# Nanobody substitutions against GldH

The target is the gliding motility-associated lipoprotein GldH from Tannerellaceae.

Target sequence: MNKSRLRLLSALWIVRLLLLSCTNTAHYDSYQRIENPWQKDKEYYFTYEIEDITIPYDISLEIRNNNFYPYQNLWLLCAEERPVGPMVRDTIECILADNYGTWKGHGISIYHNTISVRNRYLFPHKGQYTLCIRQGMRDEQLKGIETIGLHIEKAE

Starting nanobody, numbered sequentially along its chain: EVQLVESGGGLVQPGRSLTLSCAASGFTFSNRWMGWYRQAPGKQRELVAAISSSETKYADSVKGRFTISRDNAKNSIYLQMNSLRPEDTALYYCAKFVGLDDFGNISSEYNYWGQGTQVTVSS

Folding the sequences together gives this model.
């Protein structure tokens, strides 16, 4: 093997290692901008793949609100389509302000909250999942929510 | 998966008290609606009490006599039942709510249920 081919193989191997080291530690991390105002029937979809059902995962929702949000909490209506079986539904309360009306989220004018959905969760099936989210407040048009995200990472 | 395990049922005399417990697992407990339903023989299952992080709800027939509470550290809800009457006789179910109706009220559609614990009020 001549020196030019060895150097090329080494460079390709180094590029491969650099690409691997640049991978996100999260299994899934996706954010969507909410159309303002958030219409009651407007749904947002998150699609992710689970290949290893023996590994536990932490699943959280990421919420960004601005100062125009009129409530202390946000109810989210969730429906999860699984690779096998029926649609699985959930309703989650996101507390965005404390009892004094102070925003709990991190930020100055846009406040970011992480809301736990499941801890150390074992997915029941390999394959594609789709999580559908809509707002569960009484408002037909809900102002003040900037972003909804889904974050999934391996537990530990 | 979601598991709800009730305990604390039994036979009691009218006017006495009983505490039901429900231990939950398989989800983040603190940000969910939880509650109690009951079903008497020959009747439909009915809401008794419900609790979120911010509010509680009670059926009119138990208001003032029953108290729902939650302990997030133990992933548990409780139903304190005072001044028990024969008409409180029923199978009591722990529930995890998964739906809201168009008015923001809790819905029983698609609830997760425990196995139930029997409460019998008679002399």
């Amino acid at each position: 093997m001549n020196k030019s081919r060895l150097r090329l193989l080494s460079a390709l191997w180094i590029v491969r290692l650099l690409l691997l080291s640049c991978t996100n530690t999260a299994h899934y991390d996706s954010y969507q901008r909410i159309e303002n105002p958030w219409q009651k029937d407007k749904e947002y979809y998150f699609t992710y793949e689970i290949e290893d059902i023996t590994i536990p995962y932490d699943i959280s929702l990421e919420i960004r609100n601005n100062n125009f949000y009129p409530y202390q909490n946000l109810w989210l209506l969730c429906a999860e389509e699984r690779p096998v079986g029926p649609m699985v539904r959930d309703t989650i309360e996101c507390i965005l302000a404390d009892n004094y009306g102070t925003w709990k989220g991190h930020g100055i004018s846009i406040y970011h909250n992480t809301i736990s959905v499941r801890n150390r969760y074992l997915f029941p099936h390999k394959g594609q999942y789709t999580l559908c989210i809509r707002q569960g407040m009484r408002d037909e048009q809900l102002k003040g929510i900037e972003t909804i995200g889904l974050h999934i990472e391996k537990a530990e | 998966e979601v598991q709800l395990v009730e305990s604390g049922g039994g036979l009691v005399q009218p006017g006495r008290s009983l505490t039901l417990s429900c231990a939950a697992s398989g989800f983040t407990f603190s940000n969910r609606w939880m509650g109690w339903y009951r079903q008497a023989p020959g009747k439909q299952r009915e809401l008794v009490a419900a609790i979120s992080s911010s509010e509680t709800k009670y059926a009119d027939s138990v208001k003032g006599r029953f108290t729902i509470s939650r302990d997030n550290a133990k992933n548990s809800i409780y139903l304190q039942m005072n001044s028990l009457r024969p008409e409180d006789t029923a199978l009591y179910y722990c529930a995890k709510f998964v739906g809201l109706d168009d008015f923001g009220n809790i819905s029983s559609e698609y609830n997760y249920w425990g196995q139930g614990t029997q409460v019998t009020v008679s002399s």

Every structure and outcome here comes from a prediction, and none from a measurement.

## 1. F103→A

In the binder's CDR3, F103 hydrogen-bonds through its backbone to target R138. Alanine leaves predicted binding about the same, and the starting design remains the incumbent. A103 only grazes R138, which suggests that neither the ring nor that bond contributes much.

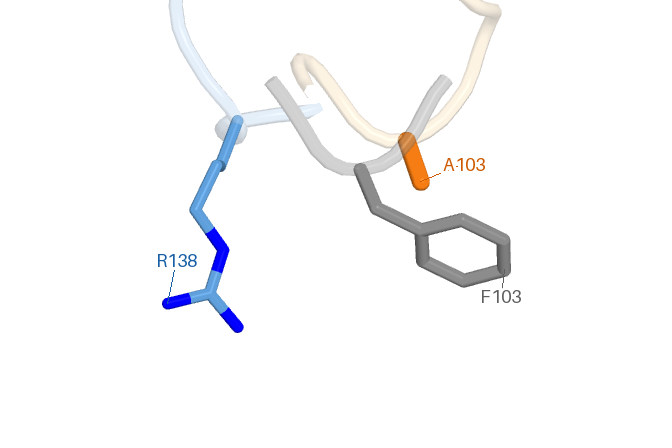
F103→A beside target R138, with the old side chain gray, the new one orange and the target blue. Throughout, dashed lines are the polar contacts of just the one model drawn; the text counts only contacts that most of the models share.

## 2. T28→V

T28 in CDR1 rests against target S116 and V117 and hydrogen-bonds to both. The substitution is predicted to improve binding, and this design becomes the incumbent.

V28 gives up those bonds and packs against target S116, V117 and R118. Elsewhere, binder S54 gains a hydrogen bond to target N73, while binder G26 loses its backbone bond to R118. Valine replaces threonine's hydroxyl with a methyl, so this patch may reward nonpolar packing more than polar bonds.

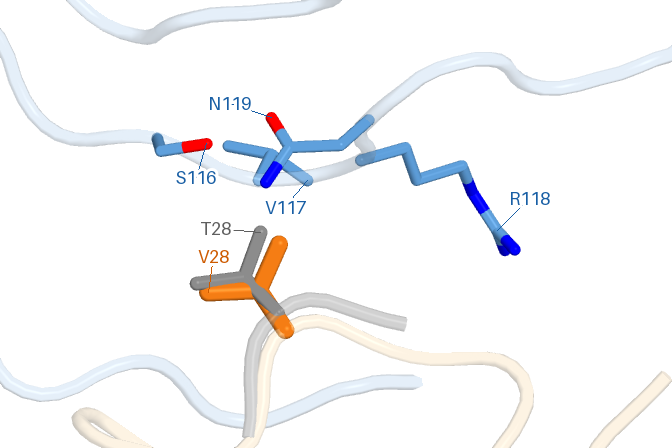
T28→V with target S116, V117, R118 and N119.

## 3. F97→I

F97 in CDR3 makes only glancing contact with target D90. Isoleucine is predicted to improve binding and joins V28 in the incumbent. I97 has no consistent target contact, and binder L100 stops touching target G136, so the contacts do not explain the gain.

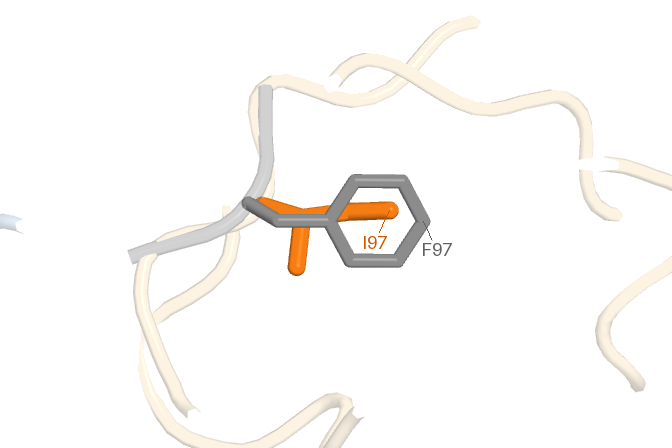
F97→I, with no target residue near enough to draw.

## 4. S52→N

S52 in CDR2 sits against target W75 and hydrogen-bonds to target E93. Asparagine is predicted to impair binding severely, so serine stays.

N52 still touches W75, but the bond to E93 disappears, as do those from binder S54 and the backbone of S53. Binder N31 also loses its packing against target I92. The larger amide probably displaces a closely fitted loop.

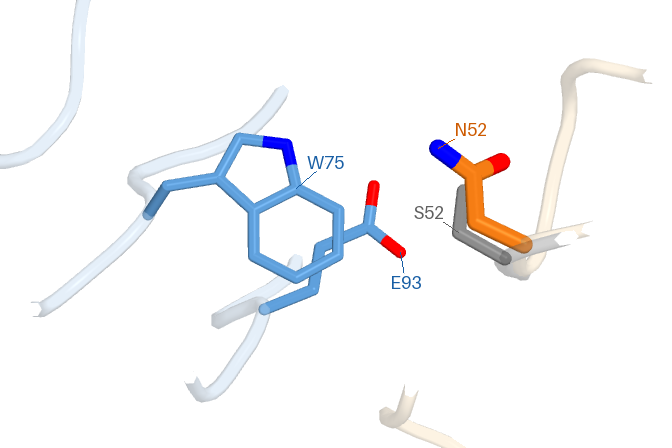
S52→N with target W75 and E93.

## 5. V28→L

The incumbent's V28 lies against target V117 and R118. Predicted binding is essentially unchanged with leucine, and valine is retained. L28 contacts target S116 and V117, while binder N31 no longer packs against target I92. The site seems to accept a longer nonpolar side chain without profiting from it.

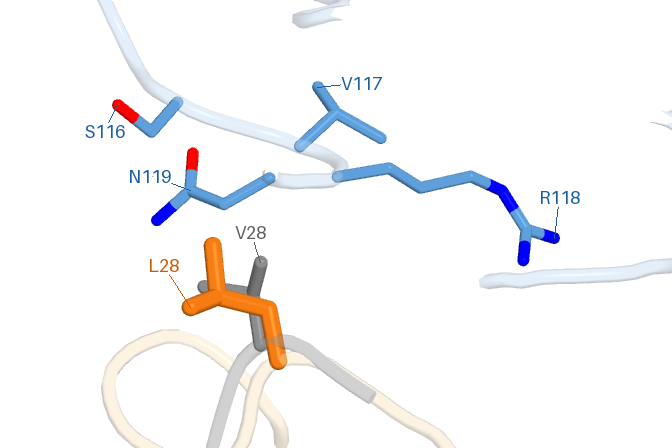
V28→L with target S116, V117, R118 and N119.

## 6. V98→N

V98 in CDR3 packs against target R89 and D90, and its backbone hydrogen-bonds to target T91. This substitution is predicted to impair binding greatly and is dropped. The design cannot be placed reliably on the target, so its contacts are unknown. A polar amide may be a poor replacement for a branched hydrocarbon fitted against this strand.

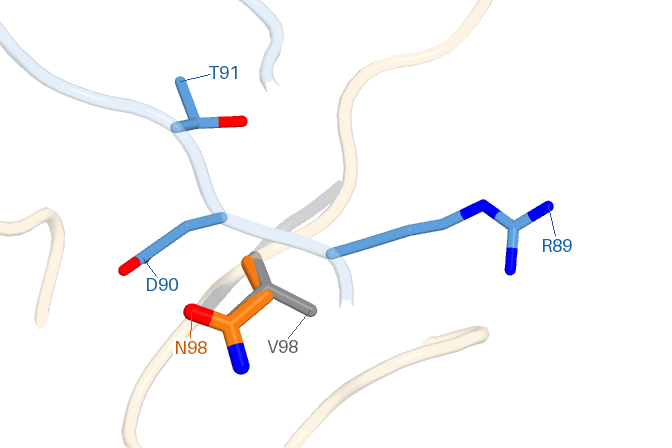
V98→N laid onto the incumbent's pose, with target R89, D90 and T91.

## 7. S53→R

S53 in CDR2 hydrogen-bonds to target E93 through both backbone and side chain. Arginine is predicted to impair binding sharply, and the incumbent stands. R53 keeps the backbone bond and reaches target I95, but loses the side-chain bond and forms no salt bridge with E93. Despite its complementary charge, it is probably too long for this spot.

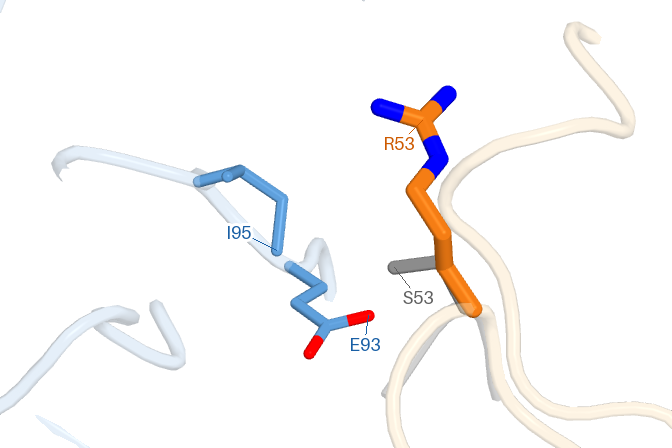
S53→R with target E93 and I95.

## 8. N31→R

N31 in CDR1 touches target I92, shares a backbone hydrogen bond with E93, and bonds to the backbone of target S116. The change is predicted to impair binding severely, so N31 is kept. No dependable binding geometry emerges. The short amide appears suited to linking two target strands at a distance that arginine would overshoot.

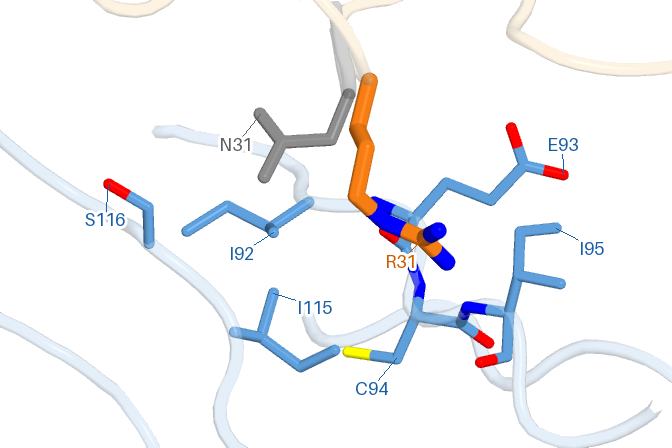
N31→R laid onto the incumbent's pose, with target I92, E93, C94, I95, I115 and S116.

## 9. V28→D

Binder V28 contacts target V117 and R118. Aspartate is predicted to impair binding and is not carried forward. D28 packs only against V117, with no salt bridge to R118. Since valine and leucine fare alike, and threonine and aspartate less well, the position likely prefers a nonpolar side chain.

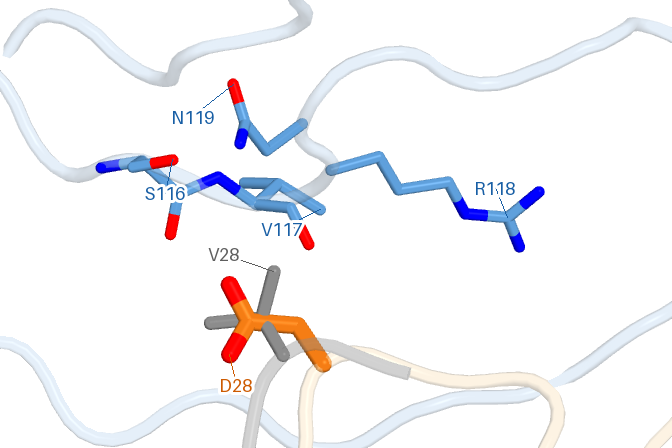
V28→D with target S116, V117, R118 and N119.

## 10. S53→K

Lysine replaces the CDR2 serine that makes two hydrogen bonds to target E93. It is predicted to impair binding by a wide margin, leaving the incumbent in place. Like arginine, K53 retains only the backbone bond and leans on target I95. Positive charge again seems unable to offset the added length.

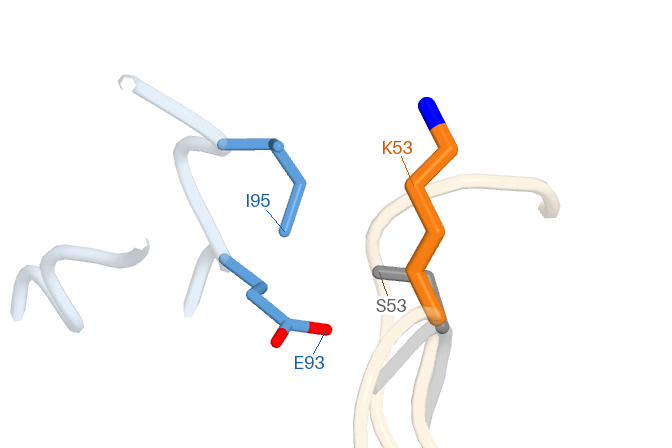
S53→K with target E93 and I95.

## 11. F103→L

Binder F103 meets target R138 through a backbone hydrogen bond. Leucine makes no appreciable difference to predicted binding, and phenylalanine stays. L103 preserves the bond, as might be expected of a contact that does not use the side chain.

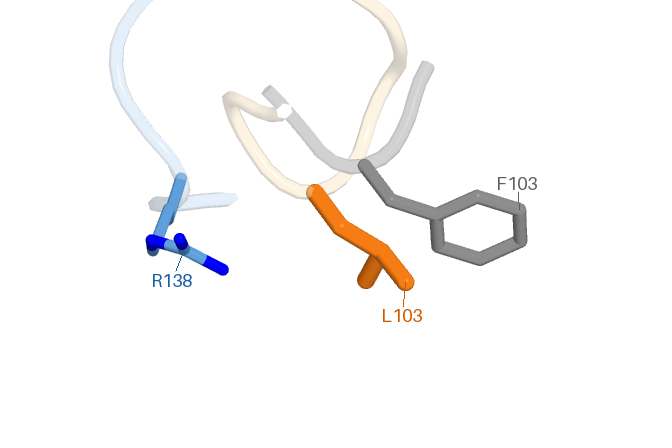
F103→L with target R138.

## 12. S53→I

Binder S53 offers both its hydroxyl and its backbone to target E93. Isoleucine is predicted to impair binding heavily and is set aside. The modelled placement is too uncertain to yield contacts. Because isoleucine is neutral, bulk or the missing hydroxyl looks a likelier common cause at this position than charge.

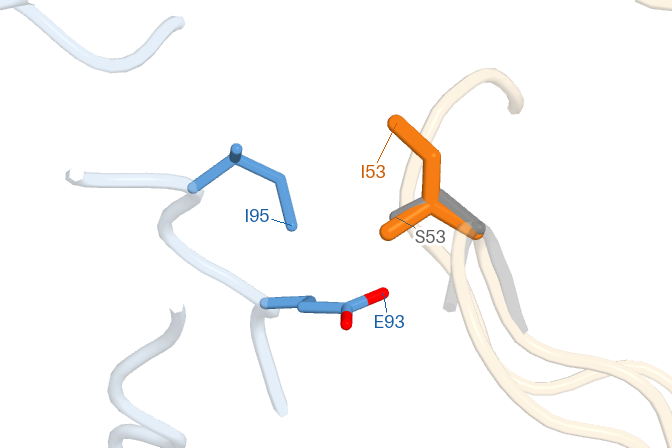
S53→I laid onto the incumbent's pose, with target E93 and I95.

## 13. D102→T

D102 in CDR3 just brushes target K40. Threonine is predicted to impair binding, so aspartate remains. T102 makes a backbone hydrogen bond to K40, but binder S52 loses its bond to target E93. That loss, or the removal of a negative charge near the lysine, may outweigh the new contact.

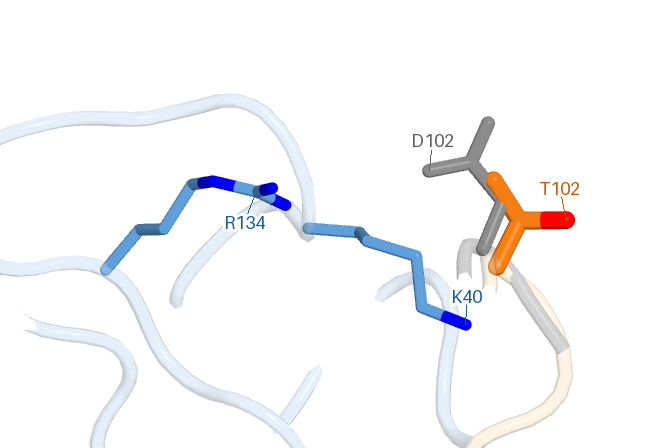
D102→T with target K40 and R134.

## 14. S53→Y

This design puts tyrosine where binder S53 bonds twice to target E93. The substitution is predicted to impair binding greatly, and the incumbent is unchanged.

Y53 holds the backbone bond and touches target I95, but its hydroxyl does not take over serine's bond. Binder N31 also loses contact with target I92. All four replacements are larger than serine, which points to limited room.

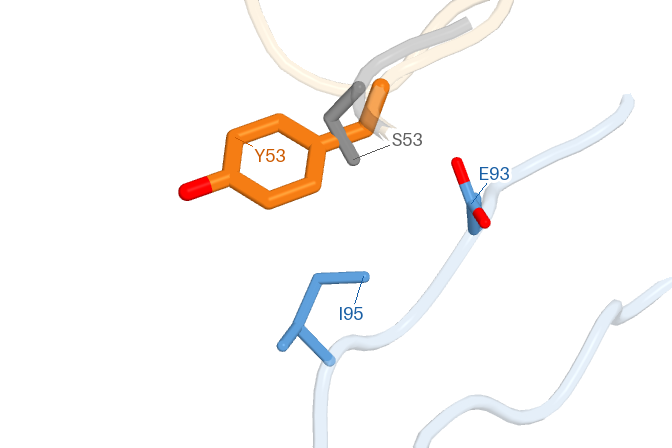
S53→Y with target E93 and I95.

## 15. R32→E

R32 in CDR1 forms a salt bridge with target D90, packs against D90 and I92, and hydrogen-bonds to the backbone of target V117. Reversing its charge is predicted to impair binding severely, and arginine is retained. The prediction settles on no trustworthy arrangement. Glutamate would probably repel D90 and could not supply arginine's hydrogen-bond donors.

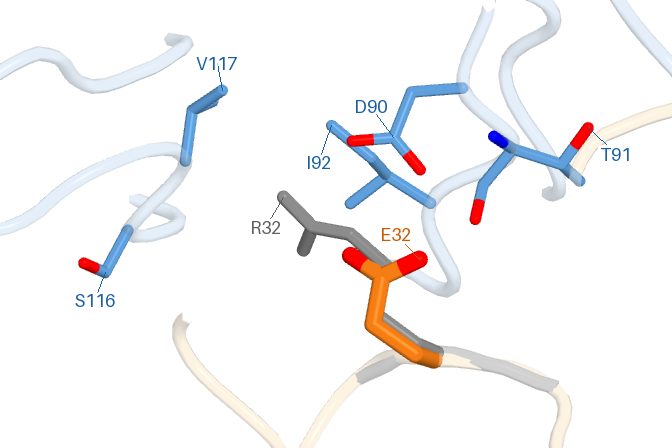
R32→E laid onto the incumbent's pose, with target D90, T91, I92, S116 and V117.

## 16. W33→L

W33 in CDR1 rests against target W75. Leucine is predicted to improve binding, giving a new incumbent that carries T28→V/W33→L/F97→I.

L33 keeps the contact with W75. Binder S53 now packs against target I95 and loses its side-chain bond to target E93. The smaller leucine may let the neighboring loop settle differently. The result also suggests that serine's size matters more at position 53 than its hydroxyl bond.

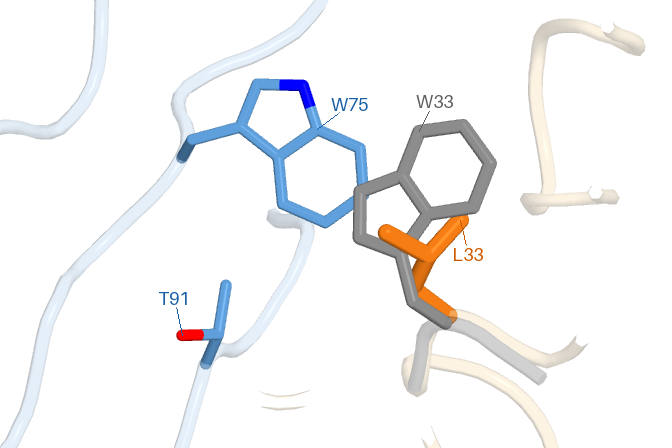
W33→L with target W75 and T91.

## 17. F103→D

Binder F103 still hydrogen-bonds to target R138 through its backbone. With aspartate, predicted binding stays level, and the incumbent holds. D103 makes the same bond and adds no salt bridge. Alanine, leucine and aspartate all behave like phenylalanine, so this side chain probably matters little.

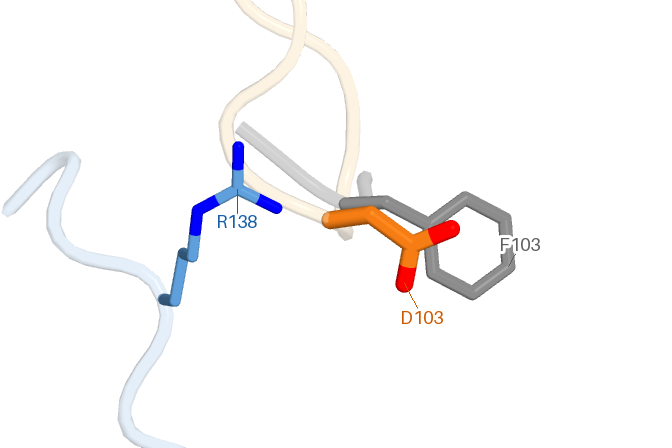
F103→D with target R138.

## The resulting design

The best of the series is design 16, T28→V/W33→L/F97→I. Together, these substitutions are predicted to improve binding greatly over the start, and the interface is modelled with confidence.

Final sequence: EVQLVESGGGLVQPGRSLTLSCAASGFVFSNRLMGWYRQAPGKQRELVAAISSSETKYADSVKGRFTISRDNAKNSIYLQMNSLRPEDTALYYCAKIVGLDDFGNISSEYNYWGQGTQVTVSS

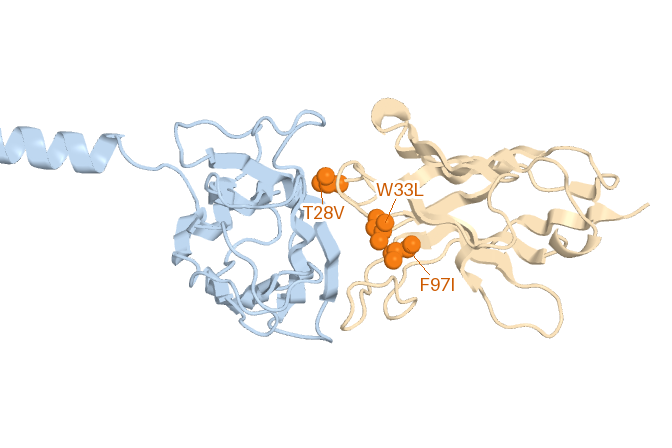
The whole final complex, with the target pale blue, the binder pale orange and the side chains that differ from the start as orange spheres.

## What GldH wants from a binder

The predictions favor a binder that grips the target strand from R89 to E93 with all three CDRs. Binder R32 and K96 supply positive charge to target D90, while the short amide of binder N31 helps link this strand to target S116. Binder V98, L100 and Y110 pack along it, although K96, L100 and Y110 are not varied here. In CDR2, small serines at 52, 53 and 54 gather hydrogen bonds around target E93.

Around this core, the predictions favor aliphatic side chains: valine or leucine at binder position 28 against target V117, leucine at 33 against target W75, and isoleucine at 97, for reasons the contacts leave open. Aspartate is preferred to threonine at binder position 102, and position 103 tolerates every residue tried.

The substitutions to avoid, by these predictions, are larger side chains at binder positions 31, 52 and 53, negative charge at 28 or 32, and a polar amide at 98. An opposite charge placed near a charged target residue does not guarantee a salt bridge, as positions 28, 53 and 103 illustrate.